Biochemist: The target is the ribosomal protein S18 acetylase RimI from Acinetobacter: MFIIRPTEDKDLDPILELWENCGITRPWNHPETDFFRKMTQKDNLFLVAEKDNTVIGSIMGGYDGHRGWIHYLAVHPSHQRIGIATALMQNIERRLIAVGCPKVQLMVRADNTSVIDFYEQLDFEKIESVSLGKRLIKD

The starting binder is a nanobody: EVQLVESGGGLVQAGGSLGLSCSASGLTFRILATGWYRQAPGKQREFVARISSSGSIYYADTVKGRFTISRDNAKNTVYLQMNSLKPEDTAVYYCSSYIENQGKYWGQGTLVTVSS

Predicted complex (target, then binder):
């Protein structure tokens, strides 16, 4: 049995390890910077799944006043397929609804069909648009 | 280049107190958090305490109630006040800071010896 709770400062090292084990961070990323910046927002939209005092999942949600966003959805490889990712998504959706967020969005690489199928089973729809990005700070 | 320098280590009797400091220089980005770690001879480095830029504080269970971490933002310095010291607190103490957009940096360490 696992619980879902807001992330705490003690979760830094467990979360960094989770993200590395899930392969969602790259050597040029600064995931600790994302962690500390998000913790400063104090919005209760950054969550962990915990079992036996072990962090086994994460989700980072955000609301920019127009849309909700999902980043860093991760489930430890040893605990997959027991509904953790779905539970994290359901919890974050309830929290986003509670702050008046009308729509949540996320990005998935186009060739990642299994992840796309996961989100479509949760009633996400593909959006016909082009994603454009610009690096503002060289790192 | 970011540099972290620890100071305040030394020899102290069991039951005594010692204050450590960690001063940061060469910053181009802000410090997100600074922590203390320690490594006793023949053991792995272990977490001691951390203070974030928001003021949140976290201690390892082995030092709660005896150690206090604090920060002086004007001096870019973090302090570790160690009270009720025990021989098992003997270790090299390292500070480490997470710098925004630059990752984690370590100091060179300062030796604390607690004699019985």
């Amino acid at each position: 049995m696992f619980i879902i709770r807001p992330t705490e400062d003690k979760d830094l090292d467990p979360i960094l390890e989770l993200w590395e084990n899930c392969g969602i961070t790259r050597p040029w990323n600064h995931p600790e910077t994302d962690f500390f910046r998000k913790m400063t927002q104090k919005d209760n939209l950054f969550l962990v799944a915990e079992k036996d005092n072990t962090v086994i999942g994460s989700i980072m949600g955000g609301y920019d006043g127009h849309r909700g966003w999902i980043h860093y959805l991760a489930v430890h490889p040893s605990h997959q397929r027991i509904g953790i990712a779905t539970a994290l998504m359901q919890n974050i959706e309830r929290r986003l609804i509670a702050v008046g967020c009308p729509k949540v969005q996320l990005m998935v690489r186009a060739d990642n069909t299994s992840v796309i199928d996961f989100y479509e089973q949760l009633d996400f729809e593909k959006i016909e648009s082009v994603s454009l990005g610009k690096r503002l700070i060289k790192d | 280049e970011v540099q972290l320098v620890e100071s305040g280590g030394g020899l102290v009797q069991a039951g005594g107190s010692l204050g450590l400091s960690c001063s940061a220089s060469g910053l181009t980005f802000r410090i997100l958090a600074t922590g203390w770690y320690r490594q006793a001879p023949g053991k792995q480095r272990e977490f001691v305490a951390r203070i974030s830029s928001s003021g949140s504080i976290y201690y390892a269970d082995t030092v709660k109630g005896r150690f206090t971490i604090s920060r002086d933002n004007a001096k870019n310095t973090v302090y570790l006040q160690m009270n009720s010291l025990k021989p098992e607190d003997t270790a090299v103490y390292y500070c480490s800071s997470y710098i925004e957009n630059q990752g984690k940096y370590w100091g060179q360490g300062t030796l604390v010896t607690v004699s019985s």

How does it sit?

Structural biologist: On a largely helical patch. Numbering sequentially along each chain, CDR1 rests on the target's Thr33 and Phe36, CDR2 on Asp9, Lys10, Leu12 and Phe36, and CDR3 reaches from Leu12 to the stretch between His30 and Arg37. Every structure and outcome here is a prediction, with no measured affinity behind it.

Biochemist: The first step puts histidine in place of Arg50 and tyrosine in place of Ser52, which touch the target's Leu12 and Phe36 respectively. Is that bad news for binding?

Structural biologist: No, predicted binding rises sharply, and this becomes the incumbent. Tyr52 lies against the target's Asp9, Leu12 and Phe36, while His50 only grazes Asp13. The larger ring plausibly covers more hydrophobic surface, though the two mutations share the credit.

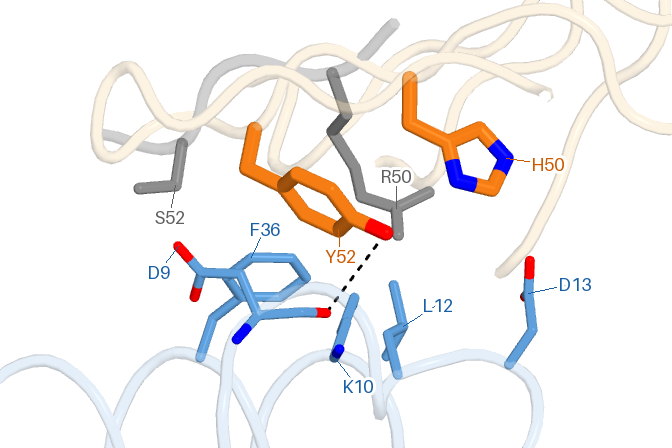
Histidine in place of Arg50 and tyrosine in place of Ser52 near the target's Asp9, Leu12 and Phe36, with old side chains gray, new ones orange and target residues blue. Each close-up shows one of several predicted models, with close polar atoms joined by dashes; the text follows the consensus of the predictions, so the two can differ.

Biochemist: Now aspartate in place of His50, and arginine in place of Tyr98, which contacts the target's Leu12, Leu16 and Glu32 and hydrogen-bonds to Asp13. Which binds more tightly, variant or incumbent?

Structural biologist: The incumbent, by a wide predicted margin. Arg98 keeps the packing and forms a salt bridge with the target's Asp13, but Asp50 finds no steady partner, and Glu100 loses its salt bridge to the target's Arg37. Adding a carboxylate near an acidic surface may be costly, as may losing the ring.

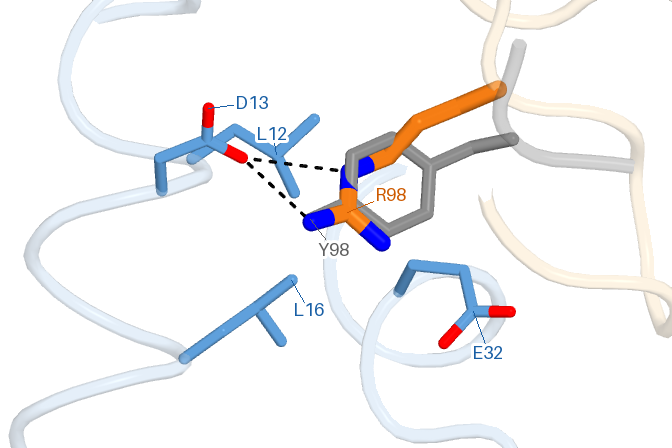
Arginine in place of Tyr98, with the target's Leu12, Asp13, Leu16 and Glu32.

Biochemist: Leu32 sits on the target's Glu32, Thr33 and Phe36. How would tyrosine in place of Leu32, with histidine in place of Tyr52, change the interaction?

Structural biologist: It is predicted to weaken it greatly, leaving no reliable binding pose. Either mutation could disturb the packing around the target's Phe36.

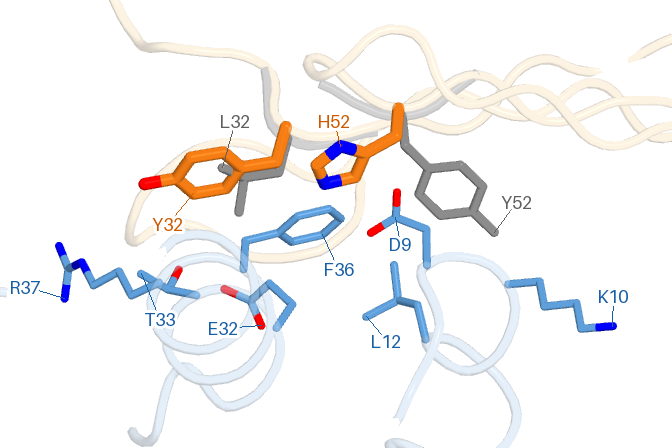
Tyrosine in place of Leu32 and histidine in place of Tyr52, overlaid on the earlier pose near the target's Asp9, Thr33 and Phe36.

Biochemist: Rate serine in place of Tyr52 together with phenylalanine in place of Tyr58, which leans on the target's Lys10.

Structural biologist: Very harmful, by prediction, and the binder's placement becomes uncertain. Losing a whole ring at 52 seems a likelier cause than losing a hydroxyl at 58, but this pair can't separate them.

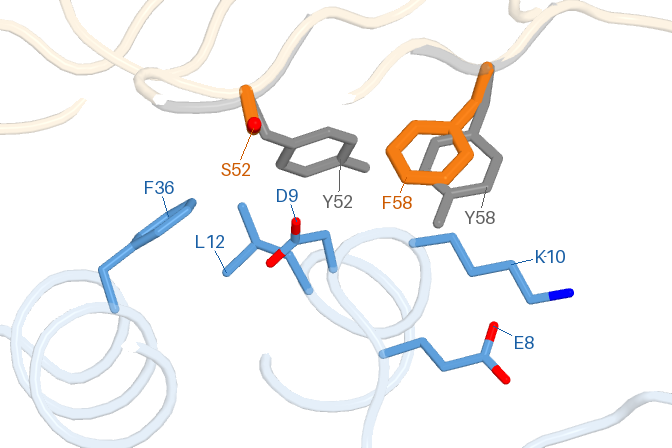
Serine in place of Tyr52 and phenylalanine in place of Tyr58, overlaid on the earlier pose beside the target's Asp9, Lys10 and Phe36.

Biochemist: What's the likely effect of asparagine in place of Tyr52 alone, the residue spanning the target's Asp9, Leu12 and Phe36?

Structural biologist: A large predicted loss, with no dependable pose. This isolates position 52: a short polar amide presumably can't replace the ring's broad contact.

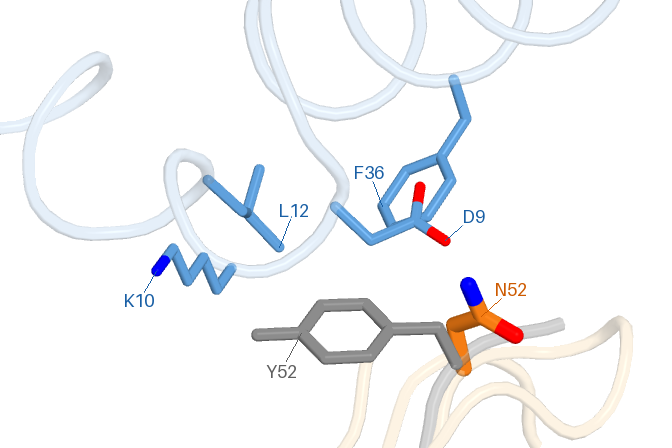
Asparagine in place of Tyr52, overlaid on the earlier pose with the target's Asp9, Leu12 and Phe36.

Biochemist: Gly103 makes a backbone hydrogen bond to the target's Glu32. Does methionine in place of Gly103 spell trouble?

Structural biologist: Yes, predicted binding suffers badly. Met103 merely brushes the target's His30, and that backbone bond is gone. Glycine may permit a loop shape or a close approach that a side chain prevents.

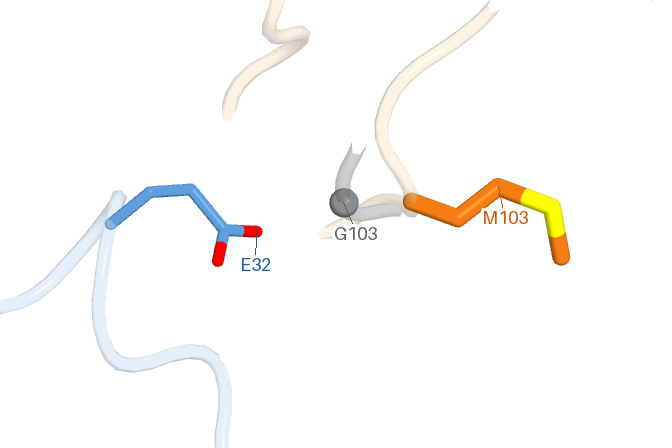
Methionine in place of Gly103, beside the target's Glu32.

Biochemist: Compare the incumbent with aspartate in place of Tyr58, the neighbor of the target's Lys10. Which holds tighter?

Structural biologist: Neither; they look equivalent in the predictions, so the incumbent stays. Asp58 hardly reaches the target's Lys10, which suggests the tyrosine's contact there is worth little.

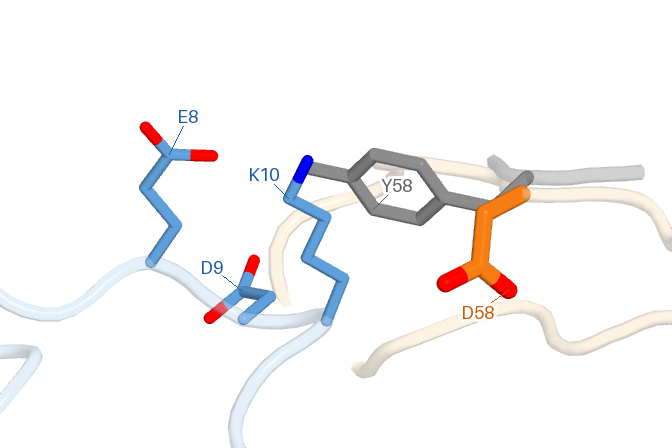
Aspartate in place of Tyr58, with the target's Glu8, Asp9 and Lys10.

Biochemist: How would lysine in place of Leu32 and isoleucine in place of Tyr98 change things? Both old residues touch the target's Glu32, alongside its hydrophobic patch.

Structural biologist: They are expected to weaken binding severely, and no convincing pose emerges. Lysine brings charge near the target's Phe36, and isoleucine lacks tyrosine's reach and hydroxyl; either might be responsible.

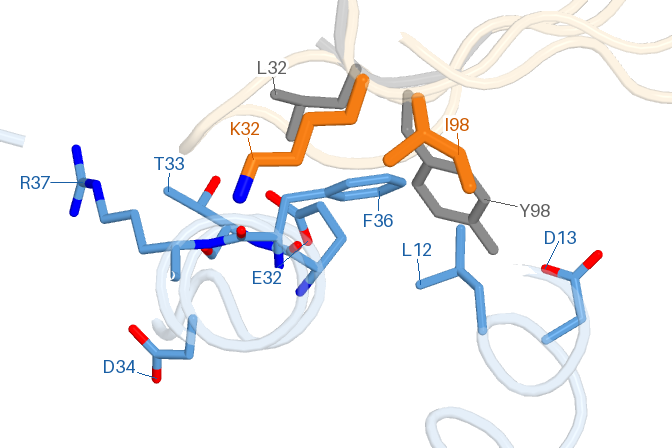
Lysine in place of Leu32 and isoleucine in place of Tyr98, overlaid on the earlier pose near the target's Leu12, Glu32 and Phe36.

Biochemist: Rate phenylalanine in place of Leu32 plus tryptophan in place of Tyr52. Both old residues contact the target's Phe36.

Structural biologist: Most likely very harmful, with no trustworthy pose predicted. Two bulkier side chains may crowd one spot, so greater hydrophobic area alone doesn't seem enough.

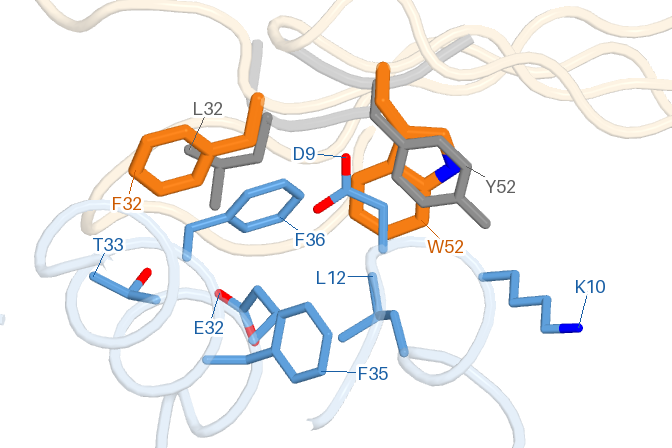
Phenylalanine in place of Leu32 and tryptophan in place of Tyr52, with the target's Asp9, Leu12, Thr33 and Phe36.

Biochemist: Ser56 hydrogen-bonds to the target's Asp9. Asn101 makes backbone bonds to its His30 and Thr33 and touches Asp139. What should leucine in place of Ser56 and serine in place of Asn101 do?

Structural biologist: Likely a heavy loss in predicted binding, without a settled pose. Leucine's side chain can't hydrogen-bond, and a smaller residue at 101 may pack less well, but the blame can't be divided.

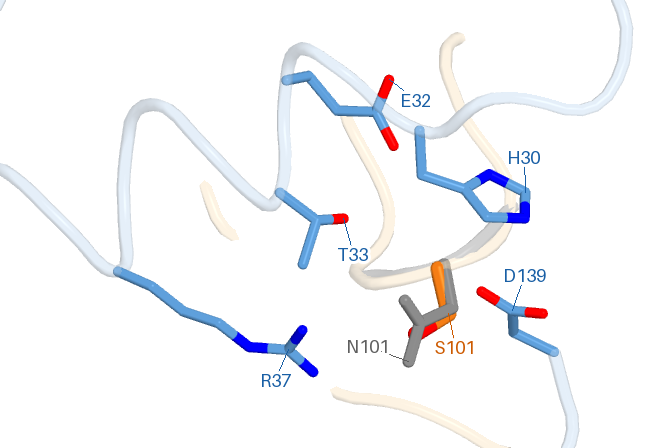
Serine in place of Asn101, overlaid on the earlier pose with the target's His30, Thr33 and Asp139.

Biochemist: At those same contacts, is valine in place of Leu32, with tyrosine in place of Asn101, bad for binding?

Structural biologist: Yes, predicted binding drops, though less steeply. Tyr101 keeps the backbone bonds and adds a hydrogen bond to the target's Arg37, while Val32 retains only Phe36. The shorter valine may give up more than the tyrosine gains.

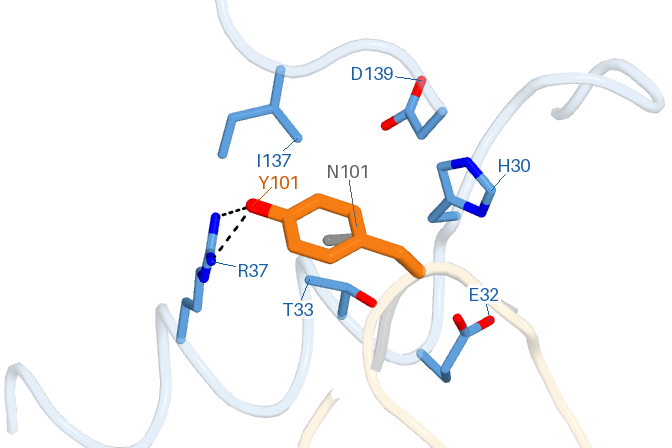
Tyrosine in place of Asn101, with the target's His30, Thr33, Arg37 and Asp139.

Biochemist: Take asparagine in place of Tyr58, still resting on the target's Lys10. Does the variant or the incumbent bind better?

Structural biologist: The variant, by prediction, and it becomes the incumbent. The pose shifts: Asn58 and His50 hydrogen-bond to the target's Asp9, and framework Phe47 meets Asp9 and Lys10. A few contacts go, including Tyr52's with the target's Leu12. A compact hydrogen-bond donor apparently suits that carboxylate.

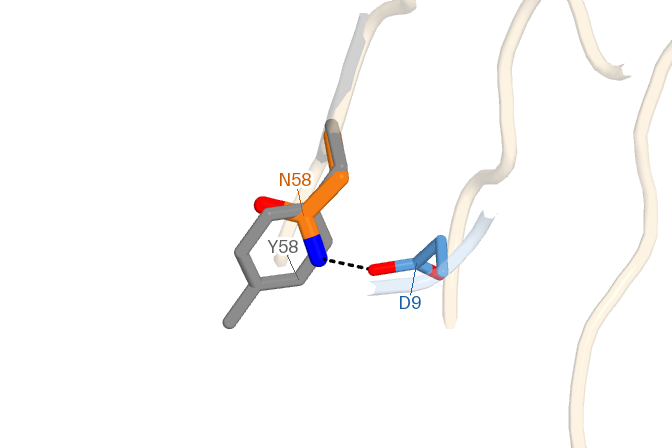
Asparagine in place of Tyr58 beside the target's Asp9, with the old binder overlaid on the new pose.

Biochemist: Tyr98 now contacts the target's Leu12, Glu32 and Phe36, and Gly103's backbone bonds to its His30. How would glutamine in place of Tyr98 and proline in place of Gly103 affect binding?

Structural biologist: They would weaken it greatly in the predictions, which give no credible pose. Glutamine removes the ring, while proline constrains the loop and has no backbone NH; either could matter.

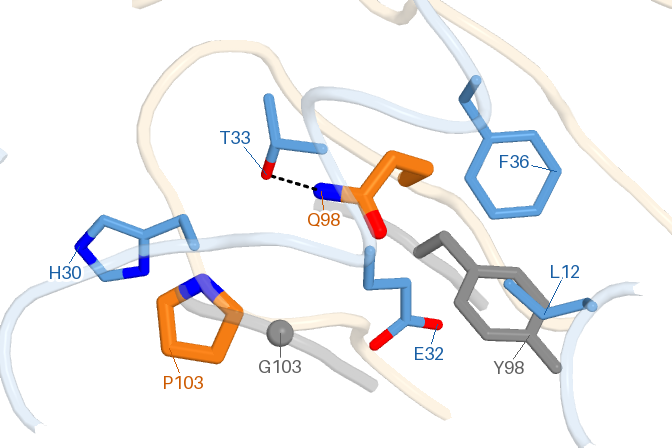
Glutamine in place of Tyr98 and proline in place of Gly103, with the target's Leu12, His30, Glu32 and Phe36.

Biochemist: Lys104 forms a salt bridge with the target's Asp13. Rate arginine in place of Lys104.

Structural biologist: Beneficial, most likely; predicted binding improves and this is the new incumbent. The salt bridge stays, while Gly103 loses its bond to the target's His30. The contacts don't explain the gain, though arginine's guanidinium may fit the carboxylate better.

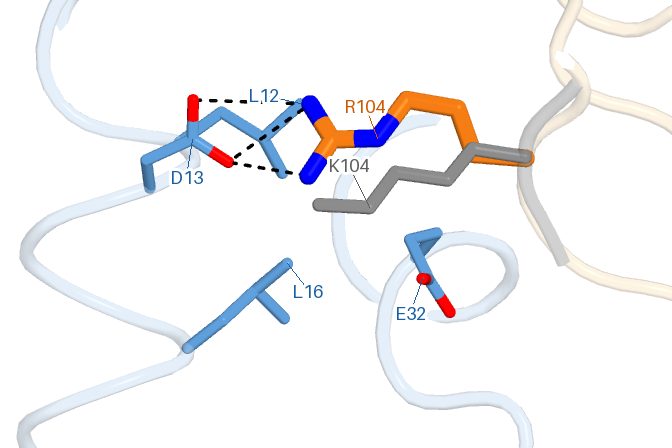
Arginine in place of Lys104, with the target's Leu12, Asp13, Leu16 and Glu32.

Biochemist: What's the likely effect of aspartate in place of Asn58, which hydrogen-bonds to the target's Asp9?

Structural biologist: A predicted loss, so the incumbent stands. Asp58 makes no lasting contact. It has nearly the same shape as asparagine, so the amide's ability to donate a hydrogen bond is probably what counts.

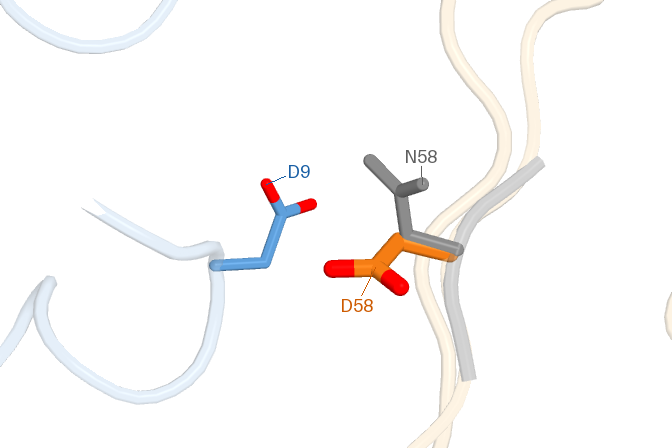
Aspartate in place of Asn58, beside the target's Asp9.

Biochemist: Which design comes out best overall?

Structural biologist: The one carrying His50, Tyr52, Asn58 and Arg104, predicted with a confident interface and far better binding than the start: EVQLVESGGGLVQAGGSLGLSCSASGLTFRILATGWYRQAPGKQREFVAHIYSSGSINYADTVKGRFTISRDNAKNTVYLQMNSLKPEDTAVYYCSSYIENQGRYWGQGTLVTVSS

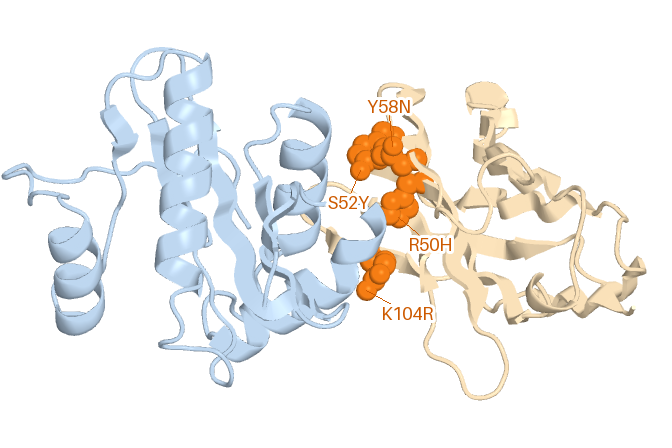
The final complex, with the target pale blue, the binder pale orange and side chains that differ from the start as orange spheres.

Biochemist: What does this target want from a binder?

Structural biologist: The predictions favor a hydrophobic center with polar partners around it. The binder's Leu32, Ala33, Tyr52 and Tyr98 gather around the target's Phe36, with Tyr98 also covering Leu12. The target's Asp9 takes hydrogen bonds from His50, Tyr52 and Asn58, and its Asp13 prefers arginine to lysine at 104. The binder's Glu100 pairs with the target's Arg37, and Asn101's backbone holds its His30 and Thr33.

The predictions argue against a small polar residue at binder position 52, giving up glycine at 103, or trading the amide at 58 for an acid. Replacing Leu32 or Tyr98 also looks unfavorable, though those mutations only appear in pairs.